# Designing an antibody against a polyhydroxyalkanoic acid system protein

The target is a polyhydroxyalkanoic acid system protein from Bradymonadaceae, possibly a single domain of it. Its site combines a hydrophobic patch, formed by helices and strands, with lysine-rich strands and loops.

Target sequence: MADITIRRAHGMDHAEAKDKVHQIVDDLDYVDTAKWNGDGTKADIKGKGFKGDVAVTDTELVVNINLKLFAKPLKGKIEDQINKRMDSYFA

Starting antibody Fv: VH: EVQLVESGGGLVQPGRSLRLSCTTSGFTLSKYWISWFRQAPGKGLEWVGFIMNILGVGTAEYAAFVKGRFTISRDDSRSIAYLQMTSLKPEDTAVYYCSRDDDHGPGFAYWGQGTLVTVSS VL: DILMTQTPLSLSVTPGQPASISCKSSQSLQDSDGDILLYWYLQKPGQSPQLLIYEASNRFSGVPERFSGSGSGTDFTLKIRRVEAEDVGVYYCMQSLGVERTFGQGTKVEIK

Predicted structure:
Amino acid sequence: MADITIRRAHGMDHAEAKDKVHQIVDDLDYVDTAKWNGDGTKADIKGKGFKGDVAVTDTELVVNINLKLFAKPLKGKIEDQINKRMDSYFA
Amino acid sequence: EVQLVESGGGLVQPGRSLRLSCTTSGFTLSKYWISWFRQAPGKGLEWVGFIMNILGVGTAEYAAFVKGRFTISRDDSRSIAYLQMTSLKPEDTAVYYCSRDDDHGPGFAYWGQGTLVTVSS
Amino acid sequence: DILMTQTPLSLSVTPGQPASISCKSSQSLQDSDGDILLYWYLQKPGQSPQLLIYEASNRFSGVPERFSGSGSGTDFTLKIRRVEAEDVGVYYCMQSLGVERTFGQGTKVEIK
Repeated sequence: MADITIRRAHGMDHAEAKDKVHQIVDDLDYVDTAKWNGDGTKADIKGKGFKGDVAVTDTELVVNINLKLFAKPLKGKIEDQINKRMDSYFA
Repeated sequence: EVQLVESGGGLVQPGRSLRLSCTTSGFTLSKYWISWFRQAPGKGLEWVGFIMNILGVGTAEYAAFVKGRFTISRDDSRSIAYLQMTSLKPEDTAVYYCSRDDDHGPGFAYWGQGTLVTVSS
Repeated sequence: DILMTQTPLSLSVTPGQPASISCKSSQSLQDSDGDILLYWYLQKPGQSPQLLIYEASNRFSGVPERFSGSGSGTDFTLKIRRVEAEDVGVYYCMQSLGVERTFGQGTKVEIK
């Protein structure tokens, strides 16, 4: 479905996980817009060459990225970059 | 205000090389894409290629007619993008423009004034 | 790549009269989010291209209301409700859906 899906168990309570995902989205340099749902658990994000969403559940963070057609060959490199950033938040 | 200024054009012989510069101001170059376009005298506009950054991953793509002859690069610390042209042909004679590529929304709203490249013996 | 075909290639208009320019693409310009990646530019004599319409129907900031864009799929139209002397130049449609951005051949608009 999405070009890139990354799931990361967070080990936090729901309120902590919500605060963390908002921090992560706010820190993303390449996101041009983020639109949060009503309860703040999911953001639709857009940037140059991609669209996606970041969501938090009771147990995990989920990142879905869809790439424009011309950017799909970069999928592996982009996935690696996102994983590195996620590692820095969940040391 | 967003500004782009092309420079480095001139008269060159076929088979030679030329480097064009696109000096930018009014935005953080590293967060945007730069496209190069050209327009042969009396002809329409053509896209040459772009240098892009997607989630911190940078690369460049080119129109098919370039066939490995042109390279787009940038120096984000100096806010300059470059078009390196090699193996120039008379068909490459054109005014070259750079434009900020917003990808979505307004697309190419900001253009430089252009720089003329003439390839002739 | 995506072929863009403009008609007419040349248009002479009496000031104050409407003008209409057609642009057809070889495939749909709608992306997966429903955005239509079709753009209209005016290049006045001796000038760089200037954006008029983005995403098929949105006027760019500062563009007069007499300009409007419409269309979907593969068929697009730029309309000038009442042509003025400063509207002289070459109009281009452009698509940015694929890797290669491609332009129509241009429509030269003149005042007669």

All structures and outcomes here are computed, and none is measured. Numbering is sequential along each chain. Antibody residues are marked heavy or light, and all others belong to the target. Each step modifies the reference, the best design so far, and is compared with it.

## 1. Heavy N53V

Swap in heavy N53V and the antibody ends up a stronger predicted binder. Both side chains rest against target Tyr30, but nonpolar valine may suit the ring better. Nearby in CDR-H2, heavy Val57 gains contact with Gln81. This design becomes the reference.

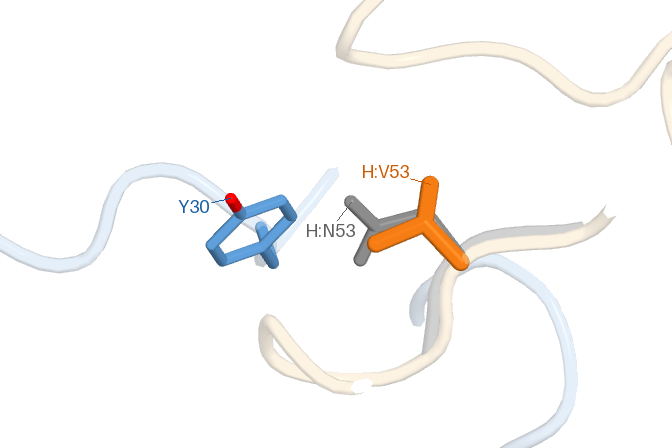
Heavy N53V beside target Tyr30, with the old side chain gray, the new one orange and the target blue. Dashes in these pictures mark polar contacts in a single prediction; only those that persist from model to model count as bonds in the text.

## 2. Heavy S30R/D103S

Heavy S30R/D103S leaves predicted binding basically where it is. Heavy Arg30 forms a salt bridge with target Asp29. Heavy Ser103 keeps the hydrogen bond to the Gly49 backbone but loses the bridge to Lys68, which light Asp31 and light Asp35 take up. These exchanges may cancel out, and the reference stays.

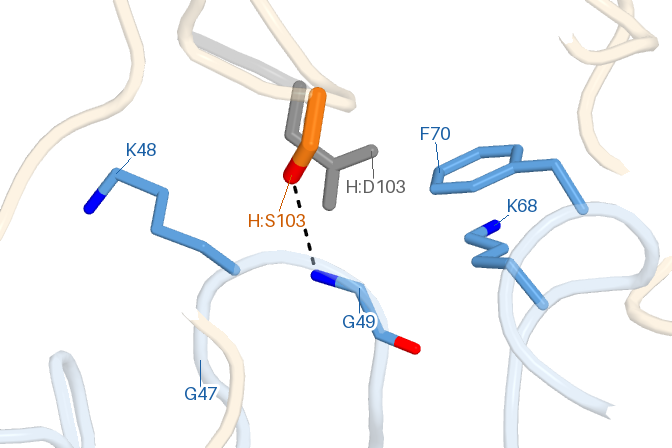
Heavy D103S near target Lys48, Gly49 and Lys68.

## 3. Heavy L55M

The sequence containing heavy L55M is predicted to bind more loosely. Methionine keeps leucine's contacts with target Phe50, Ile65 and Ile78 and adds Tyr30 and Ile82. However, heavy Phe50 leaves Phe70, heavy Val53 leaves Tyr30, and heavy His104 loses its hydrogen bond to Asp32. These losses may outweigh the added reach, and the replacement is dropped.

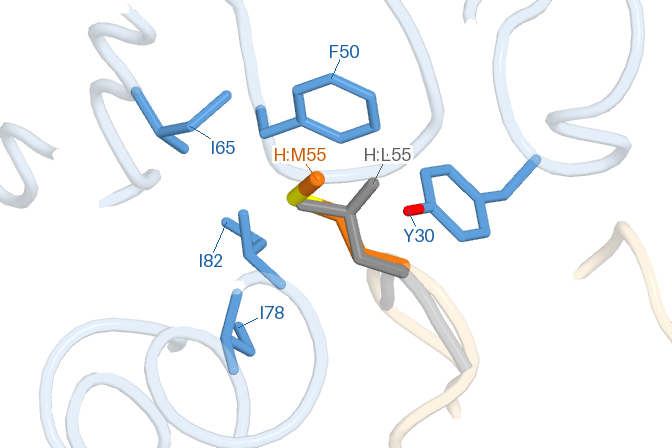
Heavy L55M among target Tyr30, Phe50, Ile65, Ile78 and Ile82.

## 4. Heavy I54V

For the heavy I54V variant, the modelled interface binds about the same. The smaller side chain still meets target Gly49, Phe50 and Ile78, trading Ala71 for Leu74. Either branched hydrophobic residue seems to fit, and the reference is unchanged.

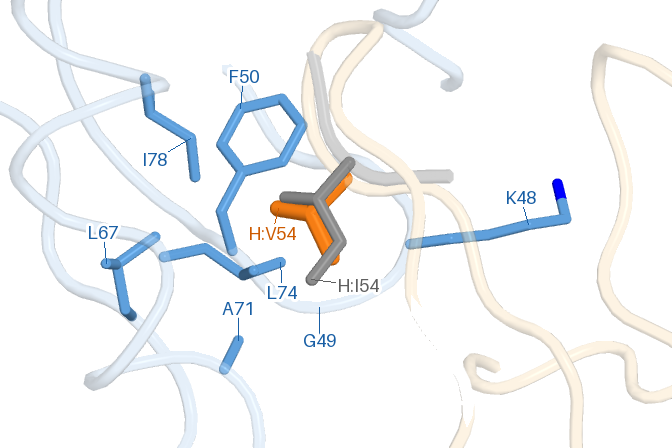
Heavy I54V near target Phe50, Ala71, Leu74 and Ile78.

## 5. Heavy I54V/L55M, light E100P

Swap in heavy I54V/L55M with light E100P and predicted binding strengthens. The heavy replacements make the same hydrophobic contacts as they do singly, while light position 100, in CDR-L3, has no steady target contact before or after. Proline may stiffen that loop, or the replacements may cooperate; the contacts do not settle it. All three enter the reference.

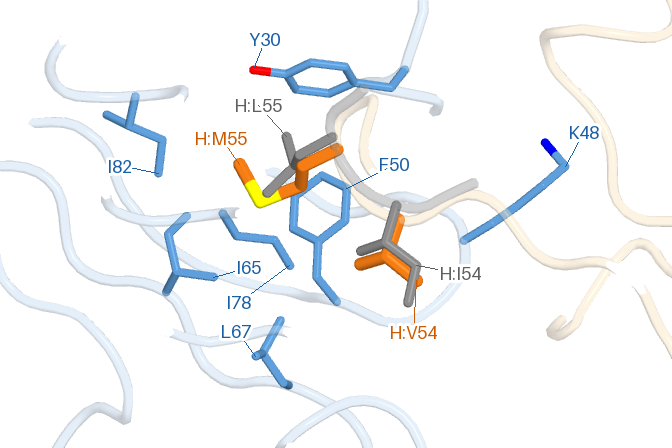
Heavy I54V/L55M with target Tyr30, Phe50, Ile65 and Ile78.

## 6. Heavy F50L/D101L

Heavy F50L/D101L pushes predicted binding sharply downward. Heavy Leu50 loses the aromatic contact with target Phe70. Heavy position 101 has no steady target contact either way, though removing its charge might disturb CDR-H3, where heavy Asp103 stops packing against Lys68. The effects cannot be separated, and neither replacement is kept.

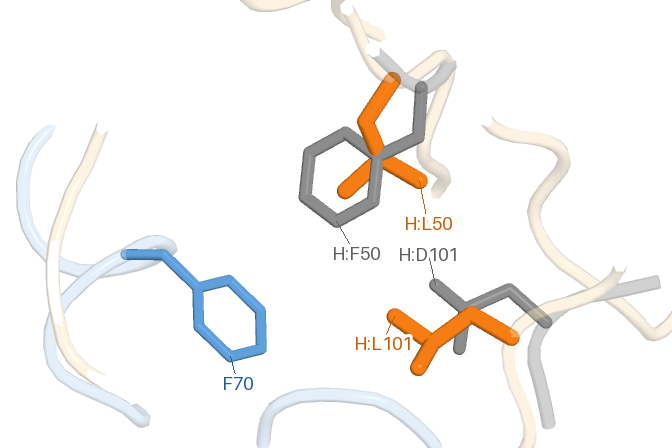
Heavy F50L/D101L with target Phe70.

## 7. Heavy W33D/V54I/M55L

The sequence containing heavy W33D/V54I/M55L is expected to bind far more loosely. In CDR-H1, aspartate forms a salt bridge with target Lys48 but gives up tryptophan's contacts with Gly49 and Phe70. The other replacements restore starting residues, with altered contacts. Losing the large ring is a plausible cause, though it is not isolated here. The reference stands.

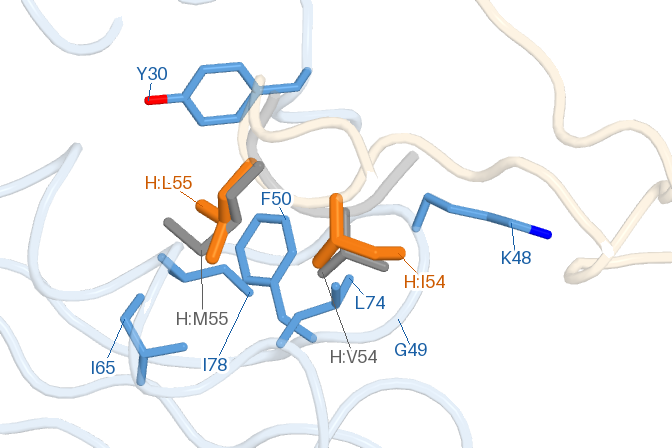
Heavy V54I/M55L near target Tyr30, Lys48, Phe50 and Ile78.

## 8. Light R101G

For the light R101G variant, the computed interface binds much worse. This CDR-L3 arginine only grazes target Phe70, yet with glycine, packing is lost between heavy Phe50 and Phe70, and between heavy Asp103 and Lys68. Arginine may support the neighbouring loops, and it is retained.

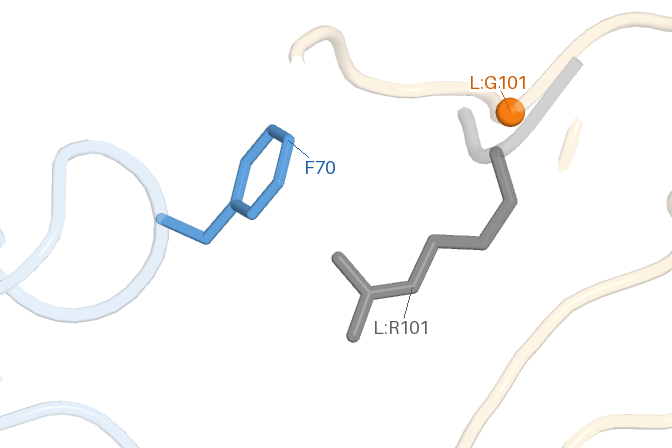
Light R101G near target Phe70.

## 9. Heavy M55Y/H104L, light L37E

Swap in heavy M55Y/H104L with light L37E and the antibody becomes a weaker predicted binder. Heavy Tyr55 trades target Ile65 for Gln81, and heavy Leu104 cannot make histidine's hydrogen bond to Asp32. Light Glu37 pairs with Lys68, but the light chain's salt bridges to Lys46 disappear. Any of these losses could contribute, and the set is discarded.

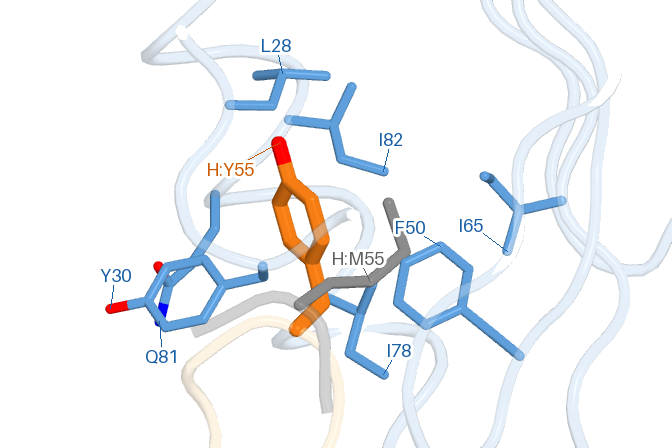
Heavy M55Y among target Tyr30, Phe50, Ile65 and Gln81.

## 10. Heavy V54G/D102Q

Heavy V54G/D102Q drives modelled binding far downward. Glycine gives up valine's contacts with target Gly49, Phe50, Leu74 and Ile78, and the antibody shifts on the target. Heavy position 102 only brushes Lys48 in either form. The lost hydrophobic side chain seems the likelier cause, but is not tested alone. Neither replacement carries forward.

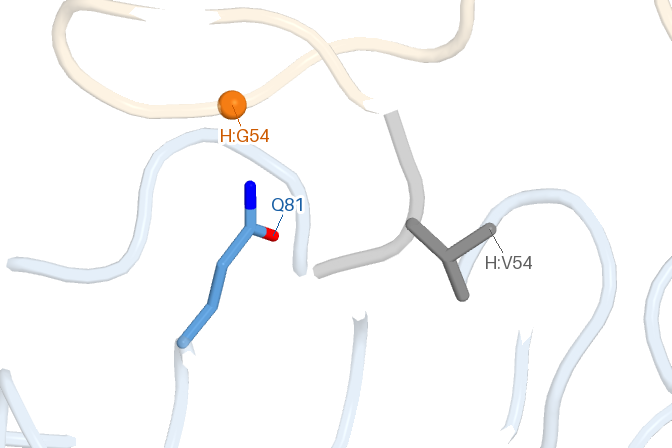
Heavy V54G near target Gln81, with the old antibody laid onto the new pose.

## 11. Heavy G56S/V57T

The sequence containing heavy G56S/V57T binds more loosely in the prediction. Heavy Thr57 keeps contact with target Leu74, Lys77 and Ile78 and hydrogen-bonds to Gln81, while heavy position 56 stays peripheral. Added polarity beside the hydrophobic patch, or losing glycine's backbone freedom, may cost more than the bond returns. The reference stays.

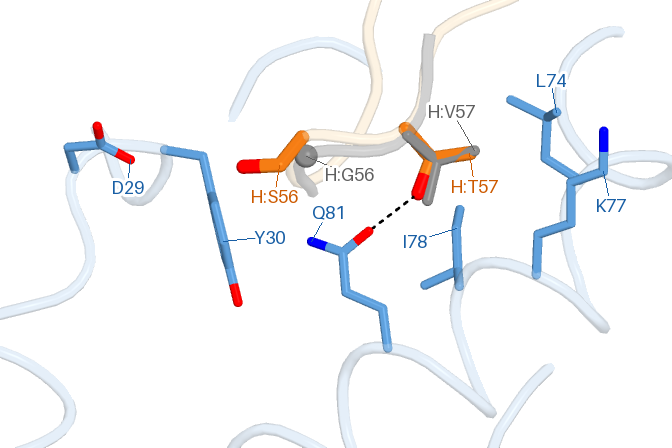
Heavy G56S/V57T beside target Leu74, Lys77, Ile78 and Gln81.

## 12. Light D33Y/R101K

For the light D33Y/R101K variant, the interface is predicted to bind worse. In CDR-L1, tyrosine touches target Asn66 and hydrogen-bonds to the Lys51 backbone, but forfeits aspartate's salt bridges to Lys46 and Lys51. Light Lys101, like arginine, hardly reaches Phe70. Either the lost charge pairing or the lost arginine could matter, and both replacements are dropped.

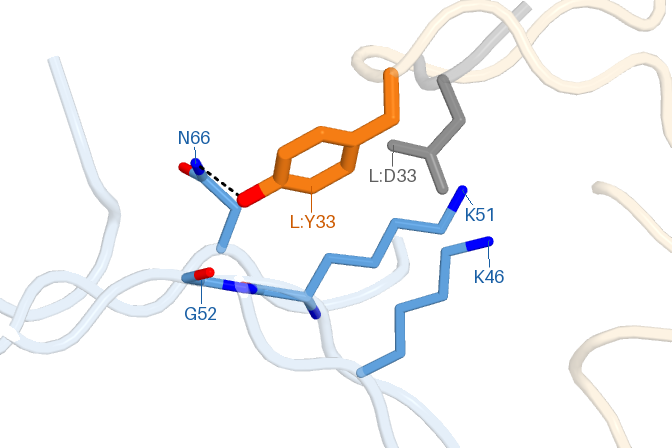
Light D33Y with target Lys46, Lys51 and Asn66.

## 13. Heavy Y32F, light G98A

Swap in heavy Y32F with light G98A and the antibody is expected to bind much like the reference. The ring still lies against target Lys48, suggesting its hydroxyl is dispensable. Light position 98 loses only a glancing contact with Phe70. Neither replacement is adopted.

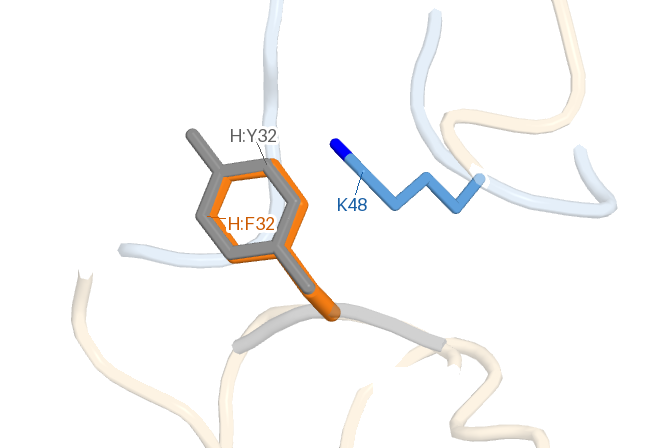
Heavy Y32F beside target Lys48.

## 14. Heavy V54W/M55Q

Heavy V54W/M55Q sends predicted binding steeply downward. The antibody repositions, with heavy Trp54 reaching target Tyr30 and Gln81. Heavy Gln55 leaves the hydrophobic patch and hydrogen-bonds to the backbones of Asp27 and Asp29. The added bulk and polarity probably fit this patch poorly, and the reference holds.

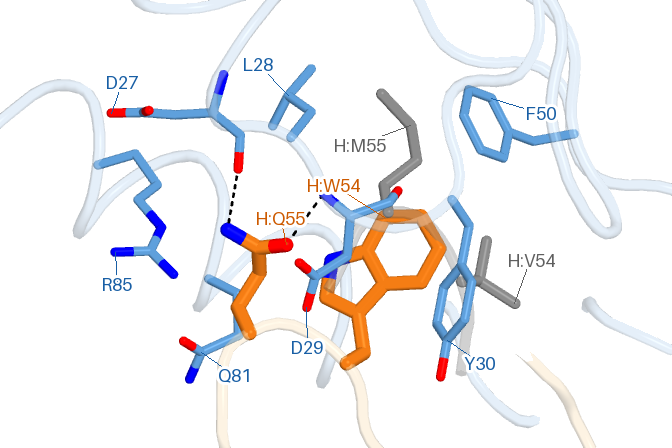
Heavy V54W/M55Q near target Asp27, Asp29, Tyr30 and Gln81, with the old antibody laid onto the new pose.

## 15. Light L97F

The sequence containing light L97F binds with roughly unchanged predicted tightness. Both CDR-L3 side chains merely skim target Phe70, so the ring appears to add little. It is not kept.

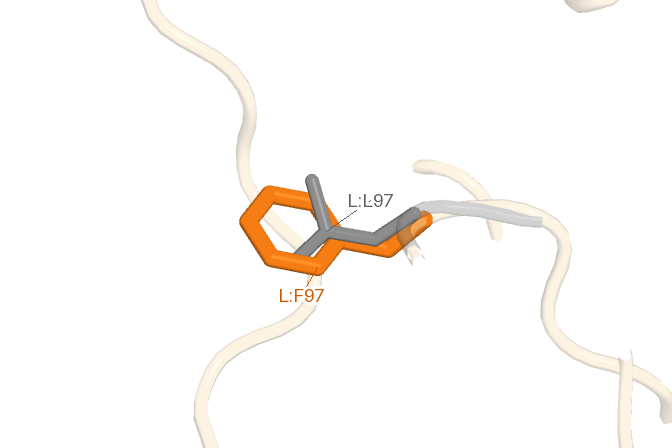
Light L97F, with no target residue close enough to draw.

## 16. Heavy W33F

For the heavy W33F variant, the modelled interface binds worse. Phenylalanine retains target Lys48 and Phe70 but misses Gly49, and contacts with Lys46 are lost elsewhere. Tryptophan's broader ring seems to cover this surface better, and it stays.

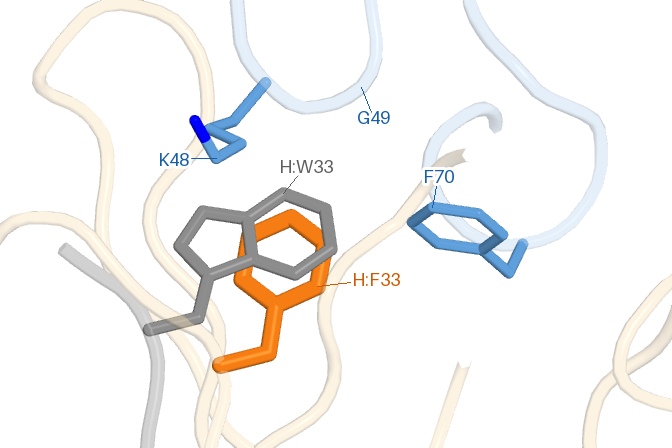
Heavy W33F with target Lys48, Gly49 and Phe70.

## 17. Light R101L

Swap in light R101L and predicted binding weakens. Leucine loses the faint contact with target Phe70, while heavy Asp103 loses its packing against Lys48 and Lys68 and its hydrogen bond to Gly49. As with glycine, this suggests an indirect structural role for arginine, which remains in the reference.

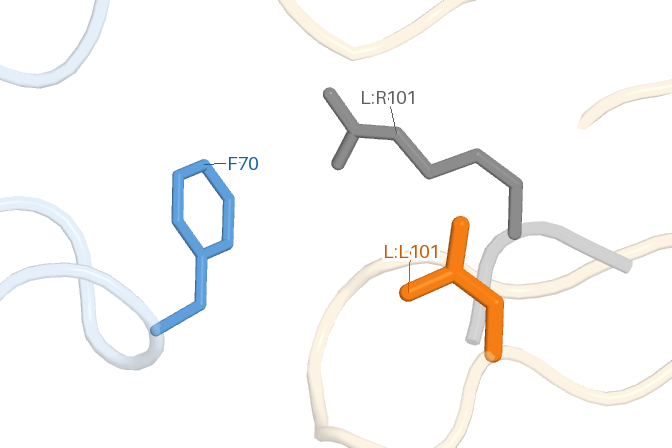
Light R101L near target Phe70.

## 18. Heavy M55I, light D31E

Heavy M55I with light D31E pushes predicted binding upward. Isoleucine meets the same target residues as methionine with a less flexible side chain. Light Asp31 scarcely reaches Lys68, whereas the longer glutamate forms salt bridges with Lys51 and Lys68. Either replacement could supply the gain, and both enter the reference.

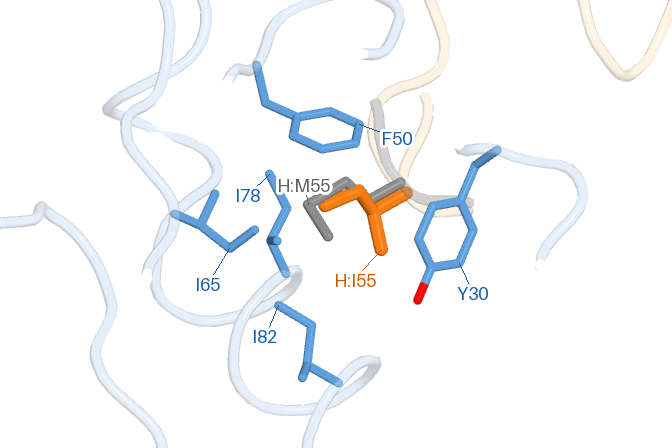
Heavy M55I among target Tyr30, Phe50, Ile65, Ile78 and Ile82.

## What the target wants from a binder

The best design comes from step 18. It carries heavy N53V/I54V/L55I and light D31E/E100P relative to the start, and its predicted binding is far better.

Final sequences: VH: EVQLVESGGGLVQPGRSLRLSCTTSGFTLSKYWISWFRQAPGKGLEWVGFIMVVIGVGTAEYAAFVKGRFTISRDDSRSIAYLQMTSLKPEDTAVYYCSRDDDHGPGFAYWGQGTLVTVSS VL: DILMTQTPLSLSVTPGQPASISCKSSQSLQESDGDILLYWYLQKPGQSPQLLIYEASNRFSGVPERFSGSGSGTDFTLKIRRVEAEDVGVYYCMQSLGVPRTFGQGTKVEIK

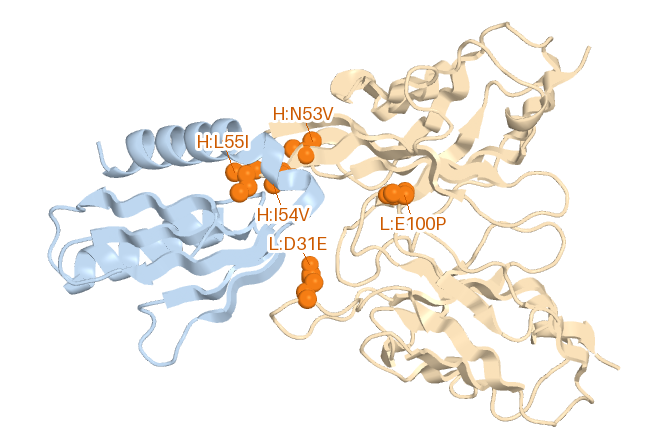
The final complex, with the target pale blue, the antibody pale orange and side chains that differ from the start as orange spheres.

The predictions favor a hydrophobic CDR-H2 against target Tyr30, Phe50, Ile65, Leu74, Ile78 and Ile82. That means valine at heavy 53 and 57, valine or isoleucine at heavy 54, and a medium-sized nonpolar residue such as isoleucine at heavy 55. Around target Phe70, they favor keeping heavy Trp33, probably heavy Phe50, and light Arg101 despite its slight direct contact.

Target Lys46, Lys51 and Lys68 are matched in the best model by acidic side chains at light 31, 33 and 35 and heavy 103. Heavy His104 adds a hydrogen bond to target Asp32.

The predictions argue against shrinking heavy Trp33 or replacing light Arg101. On evidence from combined replacements only, they also disfavor glycine or tryptophan at heavy 54, polar residues across heavy 55 to 57, and losing the charge at light 33. A new salt bridge or hydrogen bond does not by itself ensure better predicted binding, especially when hydrophobic packing is lost.